The starting design is a 73-residue helical minibinder, modelled against a PadR family transcriptional regulator from Lachnospiraceae.

Target: MYDRTQLNRGILEGCILKLLSEESIYGYKLIERLKEQGFEDIKAGTVYPILKRLVKQGFIITEEYPSTIGPTKKYYSLTNEGVIYLNEFLKNWESVFVIVNNILFHSRIV

Starting binder: SNNMSMREIVEALFYSPDYGYYMRYSEVEDLIEEMFDAADEGDEAEFNRLLAEFKELVAEYAAAEAADEDDDD

Folding the sequences together gives this model.
């Protein structure tokens, strides 16, 4: 059986950036949103390393909000560099999708 | 078998009705990430220490949010 982990890694990064472009949210909620979109078997151990890398690369930032009633919450937000990176992903996605599908479904190896 | 790997235990905690809500809090999320790291290193002693700390922290946050009520069931 094919392991989708490698296929998903490049795709998930773009999807995460897109969701964060629409709303600043905490990691648990982001994973719920990904599951609602169809990533039903998504694992926290897959998503959190992506978030950590995106923070390190400067494409997203963490913001912590102290609360008078409860513990500190952590939200993820897209940076200006993250918006640029997402737009590059979006611009190229349709082209790459077409190229890949042509190879995979029209390819006849002689 | 019923033996869950350390990584599987962390995933079960994350998606548990009893614990999942608390992942919104910074310190809880940090412990989850540390447990994944300990699992990846195969450090069972550190993993068990972190797991105990995680459960205590969640219990502490749950008590702070809920009214203290007698359990008379």
């Amino acid at each position: 059986m094919y392991d989708r982990t490698q296929l998903n890694r490049g795709i998930l990064e773009g999807c995460i950036l897109k969701l964060l472009s629409e709303e600043s949210i905490y990691g648990y909620k982001l994973i719920e949103r990904l599951k609602e979109q169809g990533f039903e078997d998504i694992k926290a151990g897959t998503v959190y390393p992506i978030l950590k890398r995106l923070v390190k690369q400067g494409f997203i930032i963490t913001e912590e909000y102290p609360s008078t009633i409860g513990p500190t919450k952590k939200y993820y937000s897209l940076t200006n560099e993250g918006v640029i990176y997402l737009n590059e992903f979006l611009k190229n996605w349709e082209s790459v999708f077409v190229i890949v599908n042509n190879i995979l479904f029209h390819s006849r190896i002689v | 078998s019923n033996n869950m790997s350390m990584r599987e235990i962390v995933e079960a905690l994350f998606y548990s009705p009893d614990y999942g809500y608390y992942m919104r809090y910074s310190e809880v999320e940090d412990l989850i990430e540390e447990m994944f790291d300990a699992a990846d290193e195969g450090d069972e002693a550190e993993f068990n220490r972190l797991l105990a700390e995680f459960k205590e922290l969640v219990a502490e946050y749950a008590a702070a949010e809920a009214a203290d009520e007698d359990d008379d069931d």

The binder's first helix sets Glu11, Phe14 and Tyr15 against a target patch around Ile31 and Ala44. Its second helix meets target Tyr26 and Tyr28, and its third runs from target Thr72 and Lys74 across Tyr48 to Gly45. Binder Tyr25 and Tyr61 rest on Pro71 in a target loop. All structures here are computed, so every effect on binding is a prediction rather than a measurement. Each trial makes substitutions in the baseline, the best binder so far.

Q: What does Arg24→Glu + Glu33→Asp do to the starting design?

A: Predicted affinity decreases, and no reliable pose emerges. In the baseline, Arg24 of helix 2 packs and hydrogen-bonds with target Tyr26, while Glu33 of helix 3 lies on target Tyr48. Both replacements are shorter and may fall short of these rings.

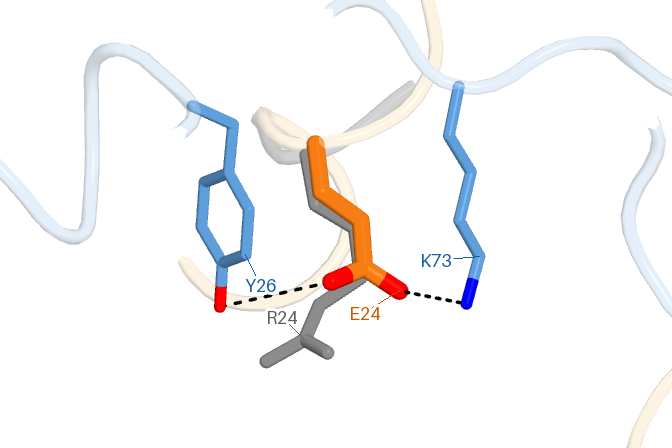
Arg24→Glu near target Tyr26 and Lys73, with the old side chain gray, the new one orange and target residues blue. Each close-up shows one of several predicted models, with close polar atoms joined by dashes; only those that persist from model to model count as bonds in the text.

Q: How does Tyr21→Pro + Glu33→Tyr fare?

A: Predicted affinity increases, making this the baseline. Tyr33 keeps the contact with target Tyr48, adds packing on Lys52 and hydrogen-bonds to Tyr76. Binder Ile32 now reaches target Tyr48 too. In helix 2, Tyr21 had no consistent partner and Pro21 only grazes target Tyr28. The ring at 33 seems the likelier contributor, though neither change is tested alone.

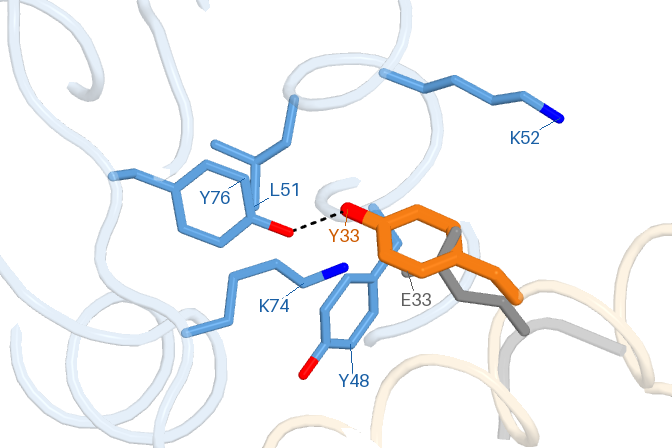
Glu33→Tyr with target Tyr48, Lys52 and Tyr76.

Q: What follows from Pro21→Tyr + Tyr25→Phe + Glu34→Lys + Phe36→Tyr?

A: A large decrease in predicted affinity, with the binder's placement uncertain. In helix 3, Phe36 lay against target Ala44, Gly45 and Tyr48, where an added hydroxyl may not fit. The variant also strips the hydroxyl from loop residue Tyr25, restores Tyr21 and reverses a charge with no steady target partner, so the cause is unclear.

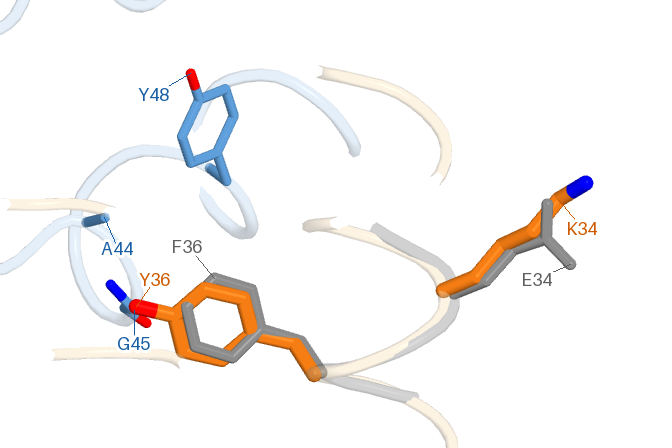
Phe36→Tyr and Glu34→Lys, overlaid on the baseline pose, with target Ala44, Gly45 and Tyr48.

Q: What about Asp30→Tyr + Tyr61→Met?

A: Predicted affinity decreases sharply, and the model finds no convincing complex. Tyrosine cannot replace the salt bridge from Asp30, in helix 3, to target Lys74. In helix 4, methionine removes the ring that rested on target Pro71. Either loss could matter.

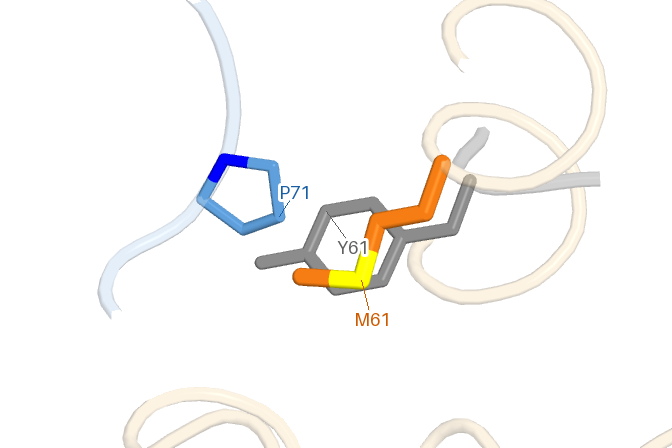
Tyr61→Met beside target Pro71.

Q: How does the binder respond to Glu11→Asn + Tyr25→Trp + Tyr61→Phe + Asp68→Glu?

A: Its predicted affinity decreases greatly, and its pose becomes unreliable. Glu11 hydrogen-bonded to the target backbone at Ala44 and Gly45, which the shorter, neutral asparagine may do poorly. Both rings on target Pro71 also change, while Asp68 in helix 4 only brushed target Ile69.

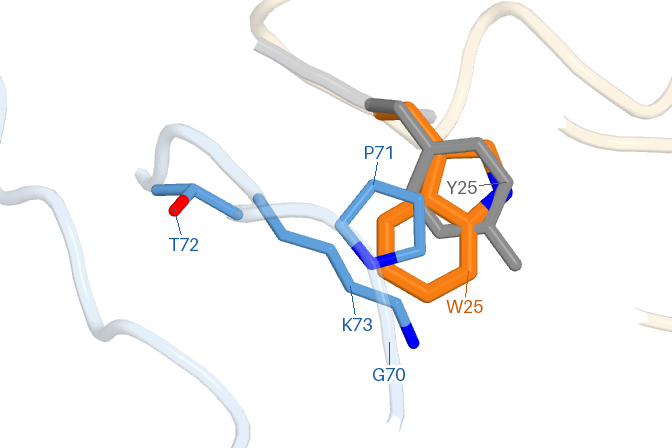
Tyr25→Trp, overlaid on the baseline pose, with target Pro71 and Lys73.

Q: What happens with Arg24→Gln + Phe36→Leu?

A: Predicted affinity increases greatly, and both substitutions enter the baseline. Arg24 packed on target Tyr26 and Lys73, bringing two positive charges close together. Neutral Gln24 keeps that packing, adds target Tyr28 and hydrogen-bonds to Lys73, plausibly turning repulsion into attraction. Leu36 retains only Gly45 among phenylalanine's target partners, and binder Ser26 stops packing on target Lys74. Each substitution's share is unknown.

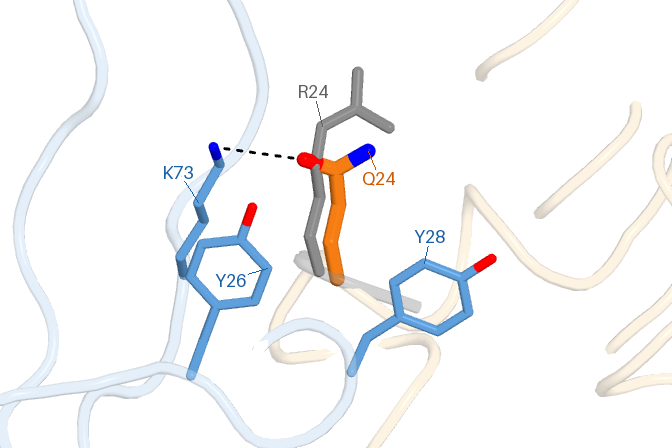
Arg24→Gln among target Tyr26, Tyr28 and Lys73.

Q: Where does Glu11→Lys + Pro21→Thr lead?

A: To a steep decrease in predicted affinity, without a settled pose. Lysine cannot accept hydrogen bonds from the target backbone as Glu11 can, and it brings positive charge near target Lys43. Pro21 makes little contact, though replacing it could alter the shape of helix 2.

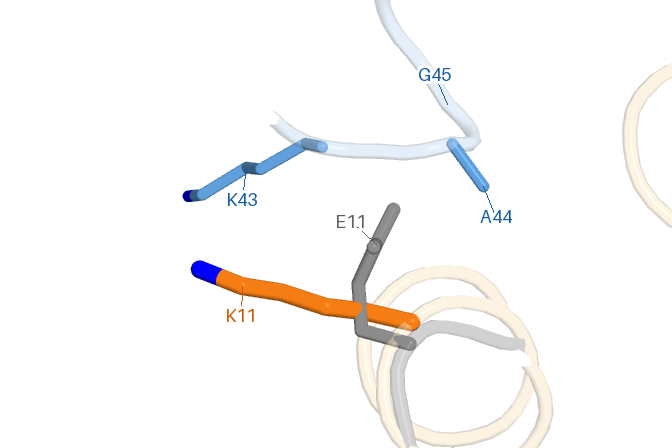
Glu11→Lys, overlaid on the baseline pose, with target Lys43, Ala44 and Gly45.

Q: What is the effect of Glu11→Arg + Glu29→Arg + Ile32→Met + Tyr33→Leu?

A: Predicted affinity decreases heavily, leaving no dependable pose. Glu29 in helix 3 formed a salt bridge with target Lys74 and a hydrogen bond with Tyr76; arginine would probably repel that lysine. Glu11's carboxylate and Tyr33's hydroxyl also disappear, and Ile32's packing on target Tyr48 may shift.

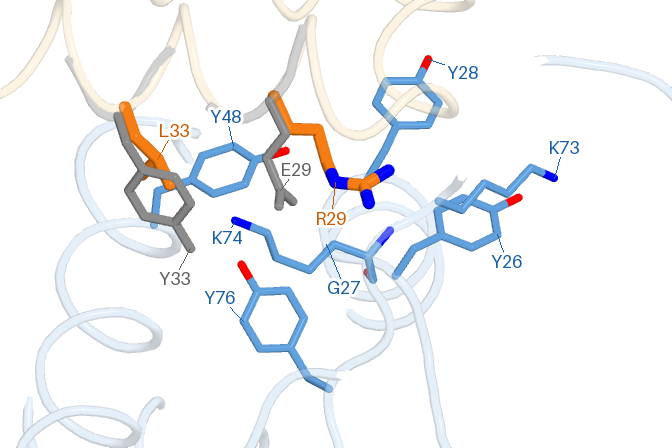
Glu29→Arg and Tyr33→Leu, overlaid on the baseline pose, with target Tyr48, Lys74 and Tyr76.

Q: And Pro21→Leu + Tyr61→Val?

A: There is a large decrease in predicted affinity, and the binder is not placed with confidence. Valine may be too short to reach target Pro71 as Tyr61 did. Losing Pro21, which only skims target Tyr28, could also affect the binder's fold.

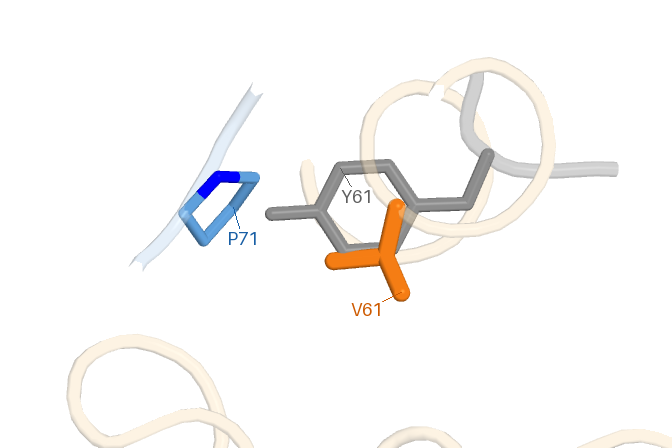
Tyr61→Val beside target Pro71.

Q: What comes of Gln24→Tyr + Glu29→Leu?

A: Predicted affinity decreases steeply, and no clear binding mode remains. Leucine cannot reproduce Glu29's polar bonds to target Lys74 and Tyr76. Tyrosine may be too bulky for Gln24's place among target Tyr26, Tyr28 and Lys73.

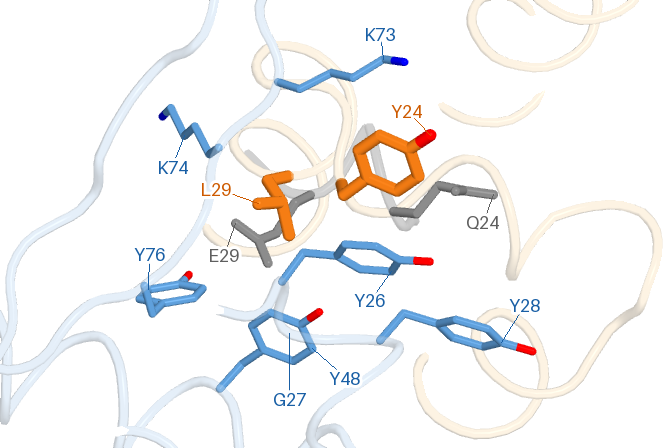
Gln24→Tyr and Glu29→Leu with target Tyr26, Tyr28, Lys73, Lys74 and Tyr76.

Q: How does Phe14→Tyr + Gln24→Ala + Leu36→Phe + Asp37→Ala turn out?

A: Predicted affinity decreases greatly. Tyr14 adds packing and a hydrogen bond with target Tyr48, and Phe36 regains target Ala44. However, Ala24 loses target Tyr28 and the hydrogen bond to Lys73, while Ala37 in helix 3 gives up a salt bridge to target Lys52. Binder Ile32 also leaves target Tyr48. These losses may outweigh the gains, which include a few contacts elsewhere.

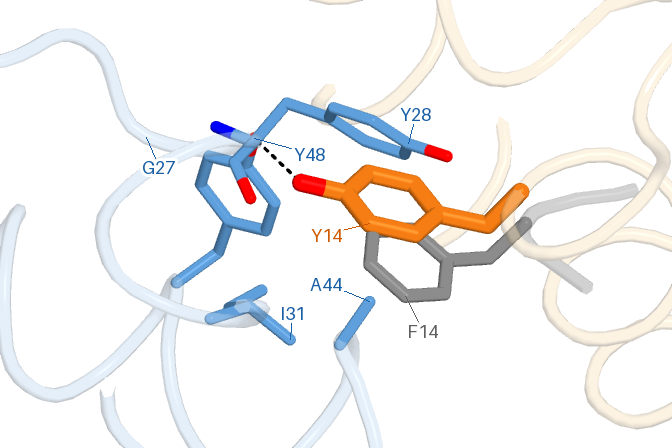
Phe14→Tyr with target Tyr28, Ile31, Ala44 and Tyr48.

Q: What does Val10→Leu + Met23→Arg + Ser26→Asp + Leu36→Phe do?

A: It brings a large decrease in predicted affinity and an uncertain pose. Ser26, at the start of helix 3, hydrogen-bonded to target Glu64, which aspartate would probably repel. Val10 in helix 1 and Met23 in helix 2 touched the target only lightly, and Leu36 sat on target Gly45; their larger replacements could add crowding.

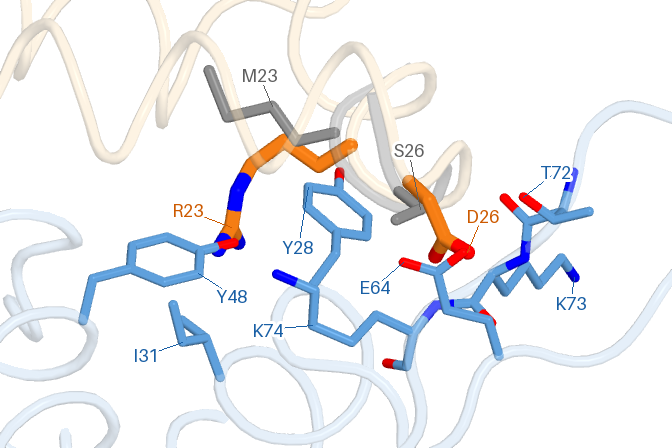
Ser26→Asp and Met23→Arg, overlaid on the baseline pose, with target Tyr28, Tyr48, Glu64 and Thr72.

Q: What about Glu11→Tyr + Tyr25→Val + Ser26→Tyr + Leu36→Phe?

A: Predicted affinity decreases sharply, with no trustworthy pose. Binder Ser26 sits close enough for its backbone to hydrogen-bond with that of target Thr72, so tyrosine may crowd the site. Glu11's carboxylate is also lost, as is Tyr25's ring against target Pro71 and Lys73. Phe36's part cannot be separated.

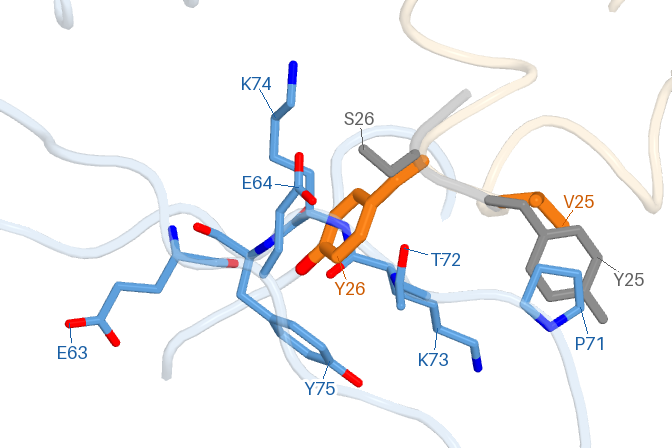
Ser26→Tyr and Tyr25→Val, overlaid on the baseline pose, with target Glu64, Pro71, Thr72 and Lys73.

Q: How does Gln24→Leu + Glu29→Leu fare?

A: The decrease in predicted affinity is large, and the complex is poorly defined. Leucine can pack against rings, but neither new side chain can bond to target Lys73 or Lys74 as Gln24 and Glu29 did. This suggests that nonpolar packing alone is insufficient here.

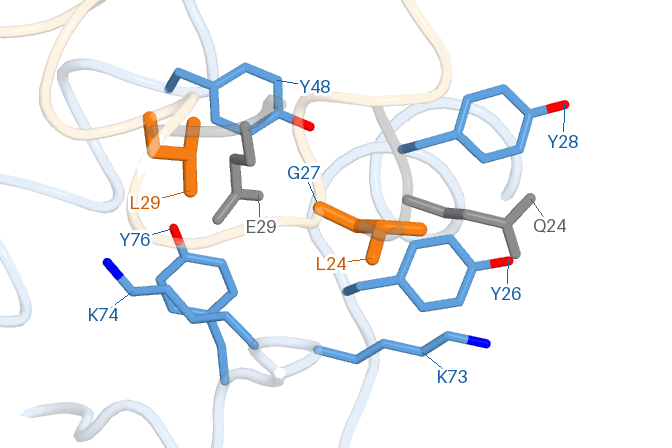
Gln24→Leu and Glu29→Leu with target Tyr26, Tyr28, Lys73, Lys74 and Tyr76.

Q: What happens with Glu11→Asn + Glu29→Trp?

A: Predicted affinity decreases greatly, and the binder adopts a different pose. Asn11 has no lasting target contact. Trp29 lies on the target loop at Ile69, Gly70 and Pro71, instead of Glu29's partners Tyr48, Lys74 and Tyr76. The glutamates probably help fix the binder's orientation.

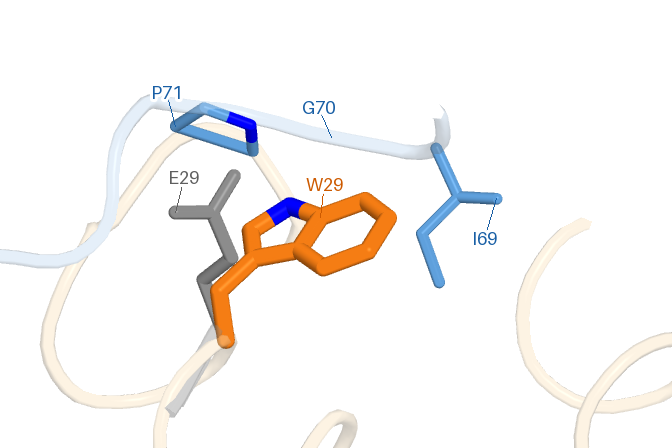
Glu29→Trp, with the old binder overlaid on the new pose, beside target Ile69, Gly70 and Pro71.

Q: What follows from Phe14→Tyr + Gln24→Glu + Tyr25→Asn + Glu29→Arg?

A: Predicted affinity decreases heavily, and no firm pose is found. Arg29 would face target Lys74 with a like charge, and Asn25 lacks a ring to lay on target Pro71. Either could contribute, obscuring the effects of the new hydroxyl at 14 and the new charge at 24.

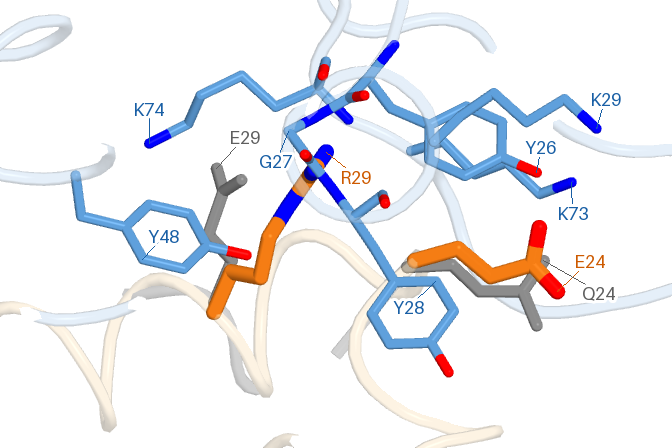
Glu29→Arg and Gln24→Glu, overlaid on the baseline pose, with target Tyr26, Tyr28, Tyr48, Lys73 and Lys74.

Q: What is the effect of Phe14→Tyr + Tyr15→Phe + Ile32→Leu + Glu65→Ala?

A: Predicted affinity increases, and all four are carried forward. Tyr14 keeps its packing on target Tyr28, Ile31 and Ala44, and adds packing and a hydrogen bond with Tyr48. Phe15 trades contact with target Lys35 and a hydrogen bond to the Ile42 backbone for packing on Ile31. Leu32 stays on target Tyr48, and position 65 in helix 4 still has no steady partner. Tyr14 may help, but it also appeared in two variants predicted to bind far more weakly, so its benefit is unproven.

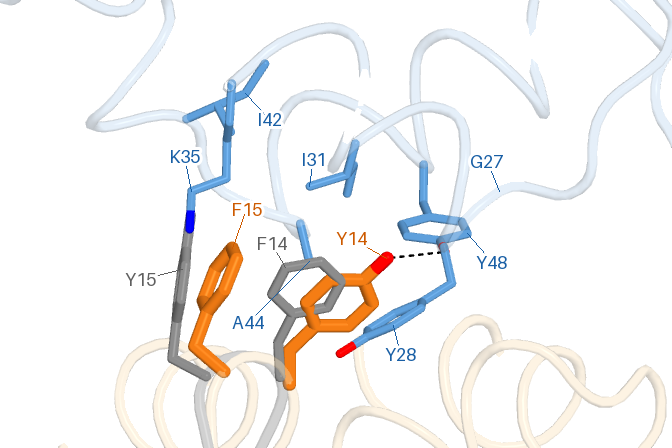
Phe14→Tyr and Tyr15→Phe with target Tyr28, Ile31, Lys35, Ile42, Ala44 and Tyr48.

Q: Where does Tyr14→Phe + Gln24→Glu lead?

A: To a large decrease in predicted affinity. Phe14 packs as before but cannot hydrogen-bond to target Tyr48, which binder Glu29 now does. Glu24 forms a salt bridge with target Lys73 yet loses its packing on that lysine and on Tyr28, and nearby contacts shift. A salt bridge may not make up for lost packing, though the missing hydroxyl could matter too.

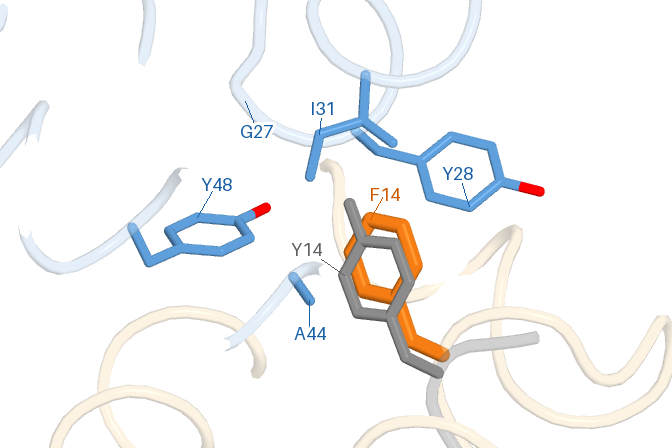
Tyr14→Phe with target Tyr28, Ile31, Ala44 and Tyr48.

The best design overall combines Tyr21→Pro + Glu33→Tyr, then Arg24→Gln + Phe36→Leu, then Phe14→Tyr + Tyr15→Phe + Ile32→Leu + Glu65→Ala. Its predicted affinity is far above that of the start, and its interface is modelled with confidence.

Final binder: SNNMSMREIVEALYFSPDYGPYMQYSEVEDLLYEMLDAADEGDEAEFNRLLAEFKELVAEYAAAAAADEDDDD

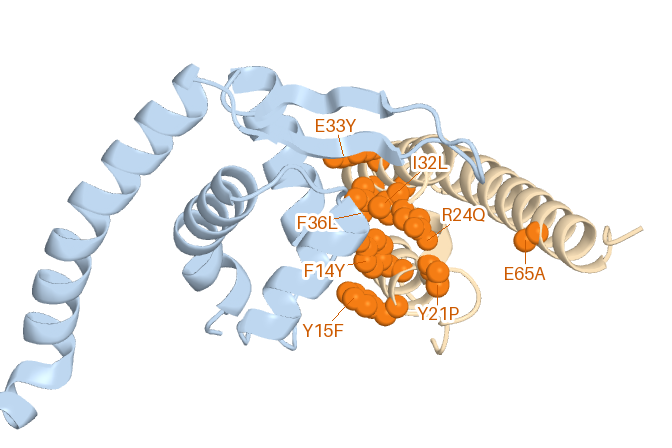
The final complex, with the target pale blue, the binder pale orange and side chains that differ from the start as orange spheres.

For this target, the predictions favor an aromatic and nonpolar center with well-placed polar anchors. Binder Tyr14, Leu32 and Tyr33 surround target Tyr48, Phe15 covers target Ile31, and Leu36 sits on target Gly45. Binder Tyr25 and Tyr61 rest on target Pro71. Acidic side chains suit binder position 11, facing the target backbone at Ala44 and Gly45, and positions 29, 30 and 37, facing target Lys74 or Lys52. Neutral, polar glutamine suits position 24, and a small serine suits 26.

Since the substitutions always came in groups, the cautions are inferences. The predictions argue against replacing binder Glu11 or Glu29 with positive or hydrophobic residues, putting charge at 24, putting bulk or negative charge at 26, and removing the rings at 25 and 61.